Designing a minibinder for a Companilactobacillus N-acetyltransferase

The binder covers a surface made of helices and a neighbouring stretch of beta strands near the N-terminus of its target, an N-acetyltransferase from Companilactobacillus. Hydrophobic and charged side chains lie side by side across this patch.

Target sequence: MELNHEDGRFYLEDNGKTIGELTYSKVEDNVISLDYTYVDEAYRGQGLAGRLFNAVVDFSDLKGLKIVPVCEYAKAAFENRPEIRFLLTENYQKLLKGEK

The binder has 94 residues and meets the target mainly through its fourth and fifth helices.

Starting binder sequence: SALERRALELFEEMEITDEKIRKEVARLLREIVEAGSEGEADRILDQLLEVFEGRHAFVSHIVFEILKAMGREEVLAHAMEYFMRQFHKQFFNQ

Co-folded model of the target and the binder:
């Protein structure tokens, strides 16, 4: 399965068929929102949503971008992985600490 | 030292608590700060990635923060290129 990238989207292909994607939007010059994560039902249970998420995390870090997690997958990922929370916007980090 | 103090701050921020890992990472961070060639830097960065099982954003954050704190702009620029190559290799099979 091949991971691909275009502006606003990471996606996975298997034999030319798109089987998963993660989409993001620019909300400020240095900030993206992670909007949507989907994996085809036939391909679930293989860690593919995690592969898409890890790609956008590394991309954001390398591009100097901060993240606002909007989709539930991304929200849960940042809640479960404190080591990547440095990528969250300052406002979101404060909100997360207040909920805990 | 300034390096050890900054490294401790990062370990706390990122919840790295294992003493053996902290010692190994601190040693490698000291080595990358003093790296005299791109080849030497690459080898040290490879070892850092191995310690964290290839978690790119995690390792790059620590490395960039240390190199910025120690004023090693040339090594920092090389490390940024290294992690871009690793990103492509890890996610695009290059």
């Amino acid at each position: 399965m091949e991971l691909n990238h275009e502006d606003g989207r990471f996606y996975l292909e298997d034999n030319g068929k798109t089987i998963g994607e993660l989409t993001y939007s620019k909300v400020e010059d240095n900030v993206i929102s992670l909007d949507y994560t989907y994996v085809d039902e036939a391909y679930r249970g293989q860690g593919l949503a995690g592969r898409l998420f890890n790609a956008v995390v590394d991309f954001s870090d390398l591009k100097g971008l901060k993240i606002v997690p909007v989709c539930e997958y991304a929200k849960a990922a940042f809640e479960n992985r404190p080591e990547i929370r440095f990528l969250l916007t300052e406002n979101y980090q404060k909100l997360l600490k207040g909920e805990k | 030292s300034a390096l050890e103090r900054r490294a401790l701050e990062l370990f706390e921020e990122m919840e790295i608590t294992d003493e053996k890992i902290r010692k190994e990472v601190a040693r490698l961070l000291r080595e990358i700060v003093e790296a005299g060639s791109e080849g030497e830097a690459d080898r040290i960065l490879d070892q850092l990635l191995e310690v964290f099982e290839g978690r790119h954003a995690f390792v790059s954050h620590i490395v960039f923060e240390i190199l910025k704190a120690m004023g090693r702009e040339e090594v920092l620029a090389h490390a940024m290129e290294y992690f871009m190559r690793q990103f492509h290799k890890q996610f695009f099979n290059q």

All structures and binding outcomes here are computational estimates, and none has been measured. Each trial makes one substitution in the running best, which at first is the starting binder.

1. Problem: Could you check whether F91Y gives the target a stronger partner than the running best? Solution: Yes, a far stronger one is predicted. On binder helix 5, F91 rests against target L3, N54, A55 and D58. Tyrosine keeps these contacts and adds hydrogen bonds to target D58 and the backbone of N54. Its hydroxyl probably satisfies polar groups bordering the ring's site. F91Y is carried forward.

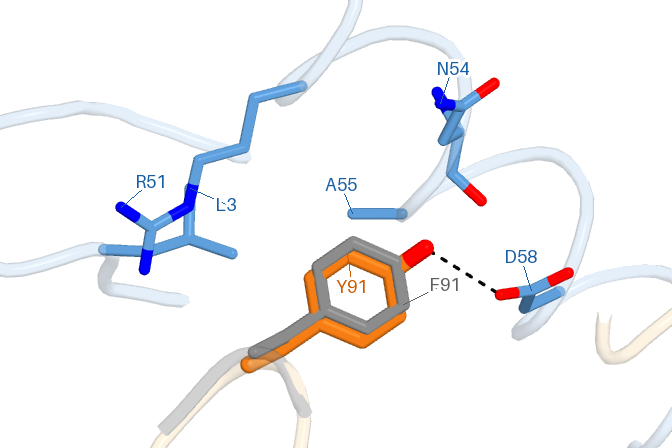
F91Y, with the old side chain gray, the new one orange, and target L3, R51, N54, A55 and D58 blue. Dashes in these pictures mark polar contacts in a single prediction; the discussion ignores those that don't recur across predictions.

2. Problem: What does F92Q do to the strength of the complex? Solution: It is predicted to weaken it. F92, also on binder helix 5, lies across target strand residues L3, N4 and H5. Glutamine finds no lasting contact, and binder Y91 loses its hydrogen bond to the target backbone. A flexible amide seems a poor replacement for a flat, nonpolar ring. F92 stays.

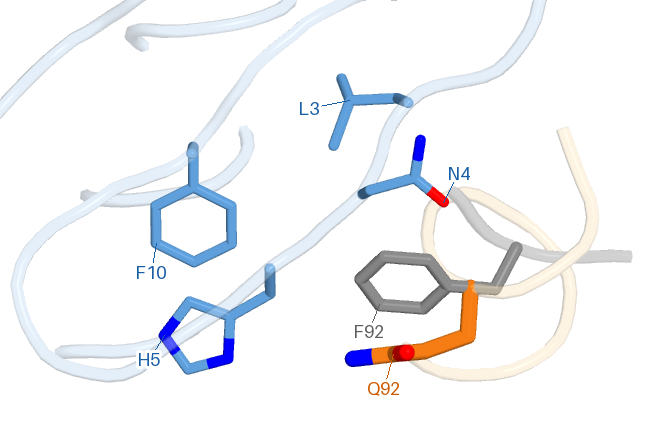
F92Q beside target L3, N4, H5 and F10.

3. Problem: What happens to affinity for the target when F92Y is introduced? Solution: Predicted affinity falls. Tyrosine touches target H5 and hydrogen-bonds to it, but gives up L3 and N4. The new bond apparently does not repay the lost packing along the strand, so the binder keeps F92.

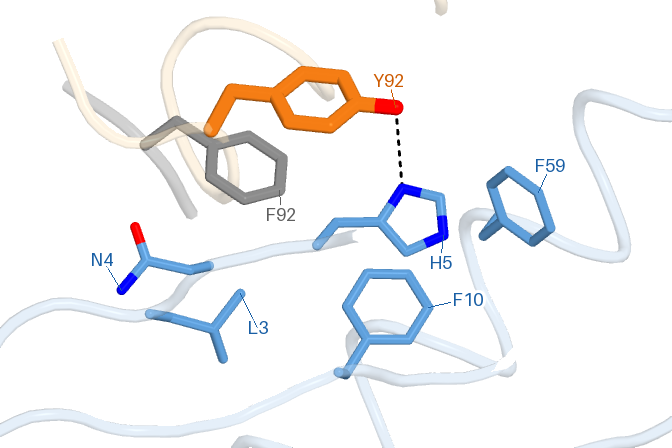
F92Y beside target L3, N4, H5, F10 and F59.

4. Problem: Would you expect F87A to destabilise the complex? Solution: Yes, the modelled complex is greatly destabilised. From binder helix 5, F87 reaches target F10, A55, D58, F59 and L62, a largely hydrophobic group. With alanine, the binder cannot be placed reliably on the target. This suggests that the ring is an anchor that a methyl group cannot replace. F87 stays.

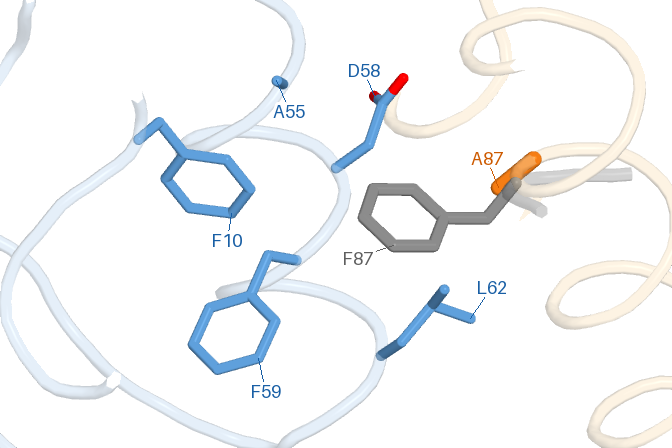
F87A laid onto the earlier design's pose, with target F10, A55, D58, F59 and L62.

5. Problem: Is binding worse or better with F87H? Solution: Far worse, by prediction. Histidine offers a ring to the site around target F10, F59 and L62, but a smaller, more polar one. No dependable binding arrangement emerges, so we can only infer that the site needs hydrophobic bulk. The running best is unchanged.

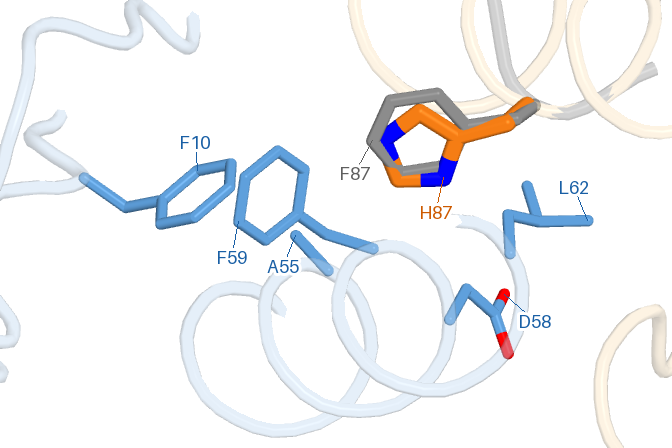
F87H with target F10, A55, D58, F59 and L62.

6. Problem: Does H56I give the target a stronger partner than the running best? Solution: Yes, the computed gain is large. On binder helix 4, both side chains touch target D58 and L62, while neighbouring binder A57 now reaches target V57. The contacts change little for such a gain, but compact, nonpolar isoleucine may fit the target's leucine better. H56I is carried forward alongside F91Y.

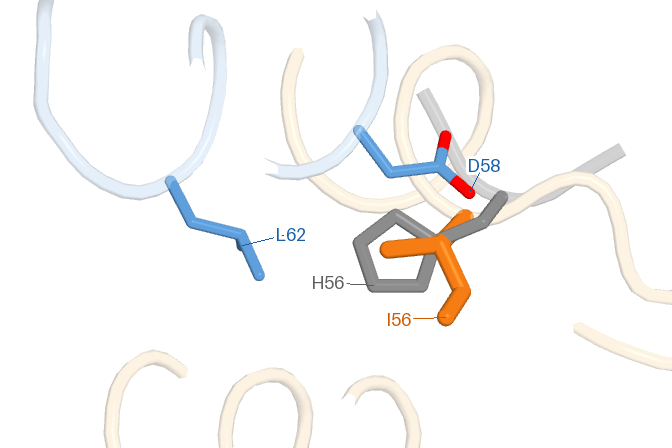
H56I against target D58 and L62.

7. Problem: What does F87Q do to the strength of the complex? Solution: It greatly weakens the predicted complex. Where phenylalanine nestles among target F10, F59 and L62, glutamine leaves the binder's placement uncertain. Burying an amide among these nonpolar side chains would probably cost hydrogen bonds to water with little in return. F87 stays.

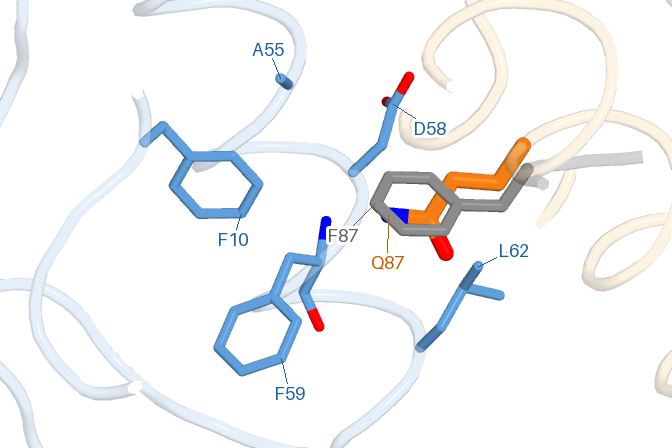
F87Q with target F10, A55, D58, F59 and L62.

8. Problem: What happens to affinity when F87L enters the binder? Solution: Computed affinity falls. Leucine holds on to target D58, F59 and L62 but misses F10 and A55. It seems to offer suitable chemistry with too little reach. A salt bridge between binder R55 and target E83 also appears, without making up the loss. F87 is retained.

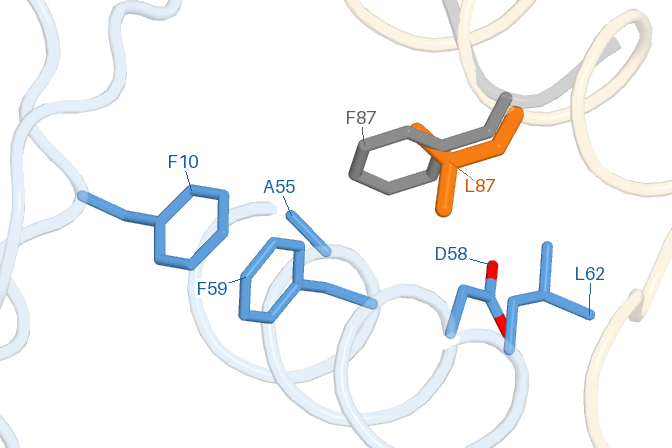
F87L with target F10, A55, D58, F59 and L62.

9. Problem: Would you expect F64N to destabilise the complex? Solution: No, predicted stability stays about the same. F64 on binder helix 4 leans on target L62, whereas asparagine makes no persistent contact. Binder R55 again pairs with target E83. The ring may be dispensable because binder I56 and F87 also cover that leucine. With no clear gain, F64N is not kept.

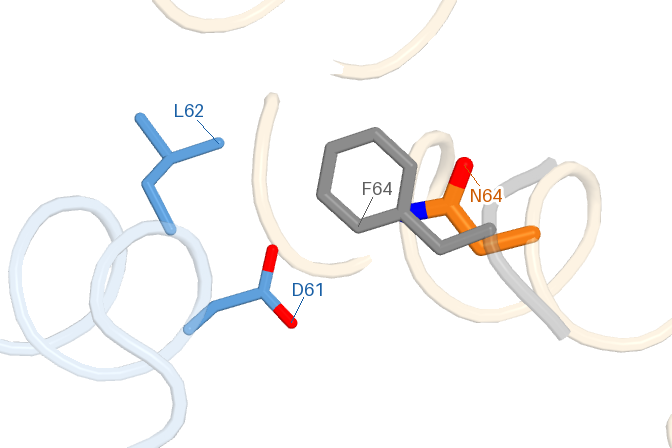
F64N near target D61 and L62.

10. Problem: Is binding worse or better with Y91N? Solution: It is predicted to be worse. Asparagine touches only target L3, losing the packing against N54, A55 and D58 along with tyrosine's hydrogen bonds. Although an amide can form such bonds, this one is probably too short to reach the same partners. Y91 stays.

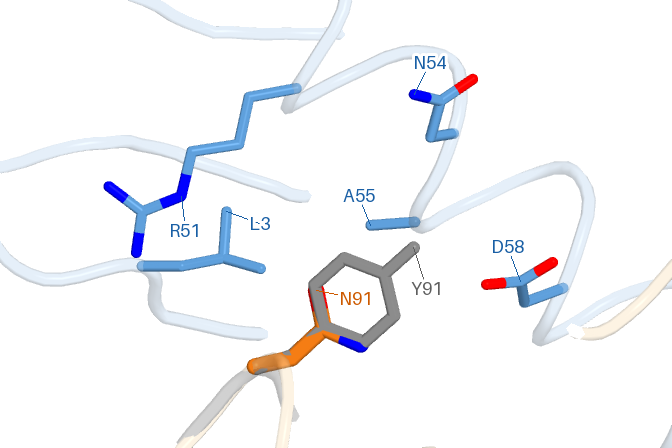
Y91N with target L3, R51, N54, A55 and D58.

11. Problem: Could you check whether F87M gives the target a stronger partner? Solution: No, a weaker one is predicted. Methionine reaches target F10, D58, F59 and L62, missing only A55, and binder R55 pairs with target E83. With so much contact preserved, the loss may reflect a flexible chain filling the site less snugly than a rigid ring. F87 stays.

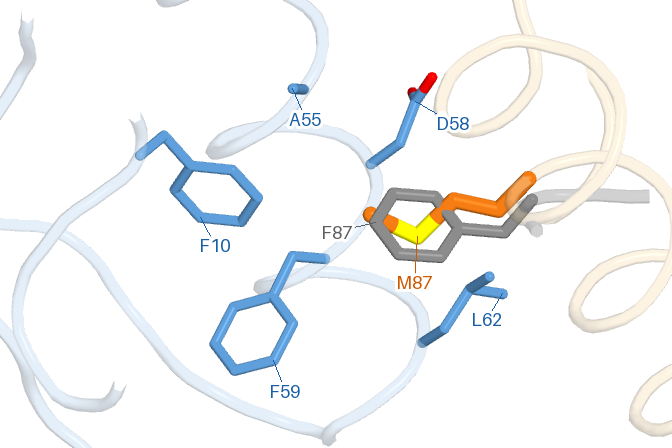
F87M with target F10, A55, D58, F59 and L62.

12. Problem: What does F92Y do to the strength of the complex now that the binder carries I56? Solution: It again weakens the modelled complex. This time tyrosine only grazes target L3, H5 and F10, in place of phenylalanine's packing along L3, N4 and H5. In both backgrounds, the hydroxyl seems to keep the ring from settling on the strand. F92 is retained.

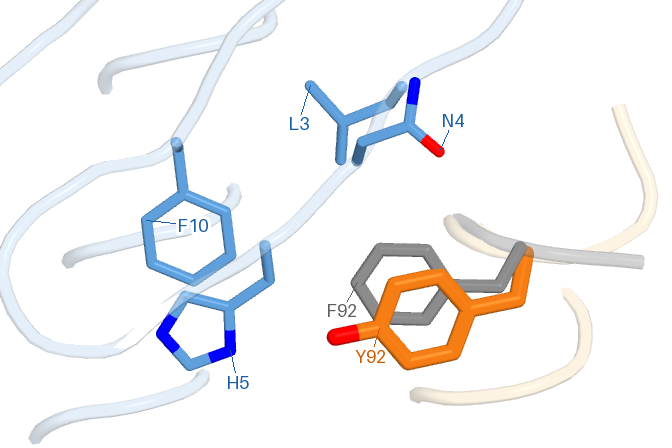
F92Y beside target L3, N4, H5 and F10.

13. Problem: What happens to affinity when Y91K is introduced? Solution: Predicted affinity falls steeply. Lysine touches target L3, A55 and D58 and forms a salt bridge with D58, but tyrosine's hydrogen bonds and its contact with target N54 are gone. The charge pair probably cannot offset losing the ring and partly burying a charge. Y91 stays.

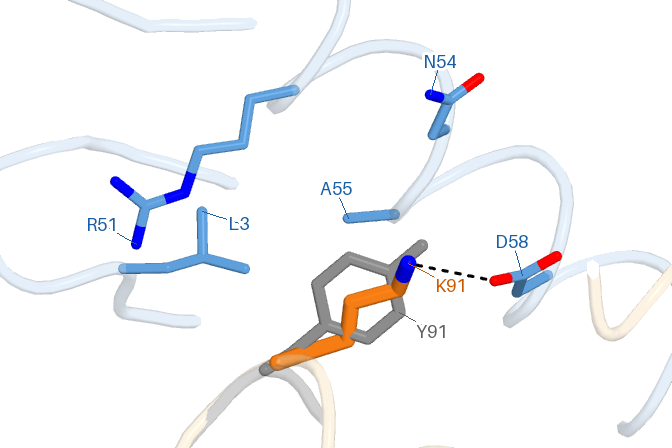
Y91K with target L3, R51, N54, A55 and D58.

14. Problem: Would you expect I56F to destabilise the complex? Solution: Yes, a large loss of stability is predicted. Phenylalanine meets target D58 and L62 just as isoleucine does, so the contacts alone do not explain it. Since histidine also fares poorly here, the site may suit a branched aliphatic shape better than a ring. I56 stays.

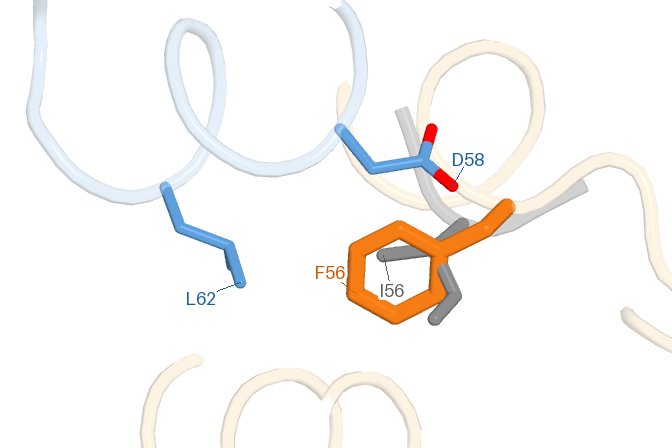
I56F against target D58 and L62.

15. Problem: Is binding worse or better with I56N? Solution: Computed binding is far worse. Asparagine loses target L62 and merely brushes D58. It is not much smaller than isoleucine but is polar, which suggests that this position needs a nonpolar surface as well as a compact shape. I56 is retained.

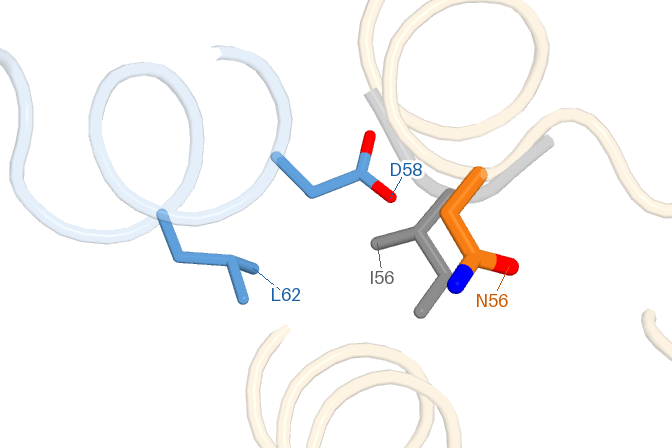
I56N near target D58 and L62.

16. Problem: Does Y91E give the target a stronger partner than the running best? Solution: No, a far weaker one is expected. Glutamate still touches target L3 and A55, but loses tyrosine's hydrogen bonds and brings a negative charge close to target D58. Repulsion between the carboxylates likely adds to the cost of removing the ring. Y91 stays.

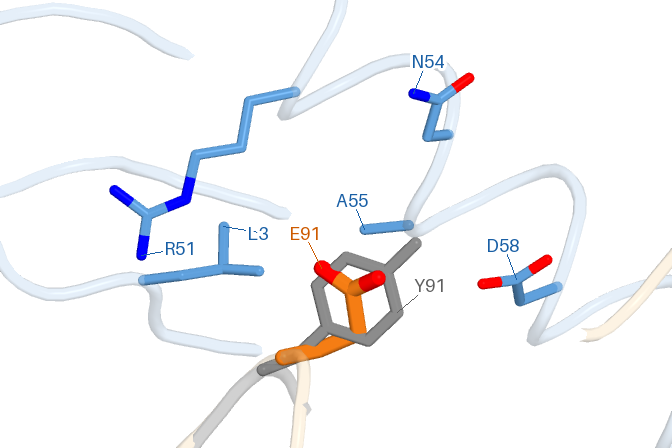
Y91E with target L3, R51, N54, A55 and D58.

17. Problem: What does F87V do to the strength of the complex? Solution: It sharply lowers the predicted strength. Of phenylalanine's partners, valine keeps only target L62, and binder I56 loses its own contact with that leucine. Valine is hydrophobic but apparently too short, consistent with the milder losses for leucine and methionine. F87 stays.

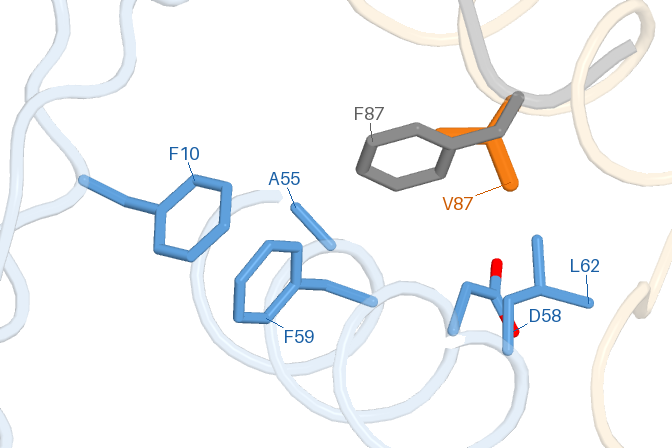
F87V with target F10, A55, D58, F59 and L62.

18. Problem: What happens to affinity when Y91W enters the binder? Solution: Modelled affinity falls. Tryptophan lies against target L3, R51, N54 and A55 and still hydrogen-bonds to D58. However, it loses the packing against target D58 and the bond to the N54 backbone, while binder F87 slips off target A55. The larger ring probably cannot match tyrosine's geometry. Y91 is retained.

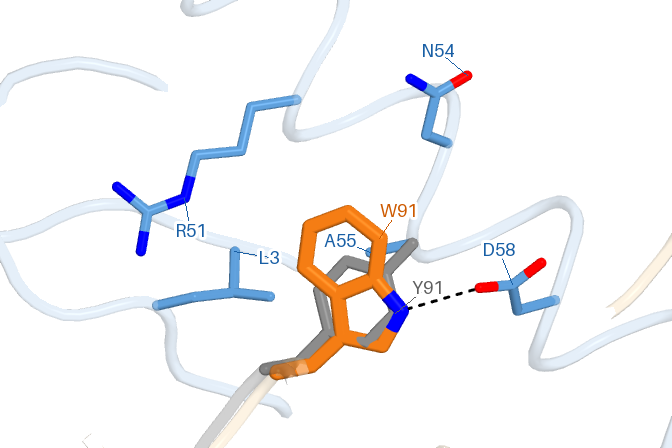
Y91W with target L3, R51, N54, A55 and D58.

19. Problem: Would you expect F58V to destabilise the complex? Solution: No, the complex is predicted to be stabilised. On binder helix 4, valine touches target E83 as phenylalanine does. Elsewhere, binder M14 shifts from target F86 to E83, and binder Q94 reaches target E2. Less favorably, binder R55 approaches the like-charged target R81, and binder F87 loses target A55. These mixed changes do not clearly explain the gain, though a smaller side chain may let the binder settle differently. F58V is carried forward.

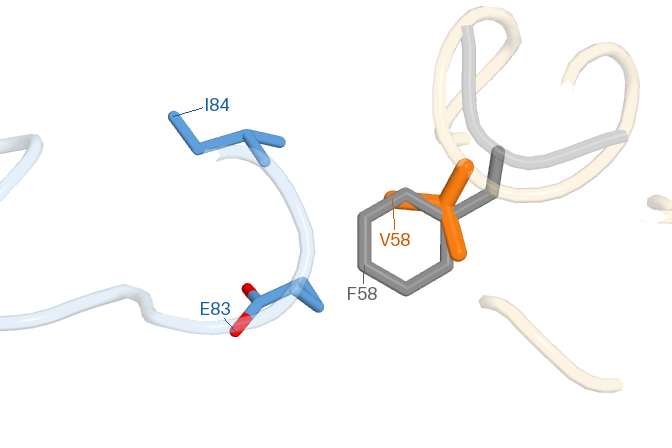
F58V beside target E83 and I84.

The best design overall is H56I+F58V+F91Y. It is predicted to bind far better than the starting binder, and its interface is modelled with confidence.

Final binder sequence: SALERRALELFEEMEITDEKIRKEVARLLREIVEAGSEGEADRILDQLLEVFEGRIAVVSHIVFEILKAMGREEVLAHAMEYFMRQFHKQYFNQ

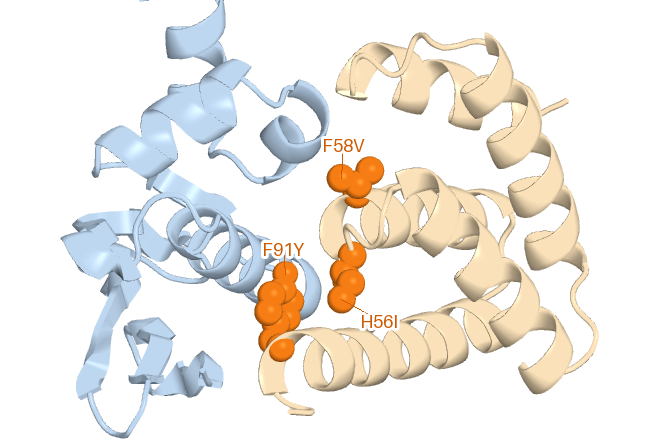
The whole final complex, with the target pale blue, the binder pale orange and the side chains of H56I+F58V+F91Y as orange spheres.

For this target, the predictions favor a set of aromatic side chains on binder helix 5, each with its own job. Position 87 wants phenylalanine for the hydrophobic site at target F10, F59 and L62. Leucine and methionine fall short there, and small or polar residues fare much worse. Position 91 wants tyrosine, which combines ring packing with hydrogen bonds to target D58 and the N54 backbone. Position 92 wants phenylalanine lying along target L3, N4 and H5, so a hydroxyl that helps at one position hurts at the very next.

On binder helix 4, the predictions favor compact, branched, nonpolar residues: isoleucine at 56 against target D58 and L62, and valine over phenylalanine at 58 beside target E83. Position 64 seems to matter little, judging from a single substitution. The choices to avoid are rings or polar residues at 56, lost bulk or added polarity at 87, either charge at 91, and polar groups at 92. In these predictions, a new hydrogen bond pays off when the existing packing is preserved, while trading that packing for a hydrogen bond or salt bridge does not.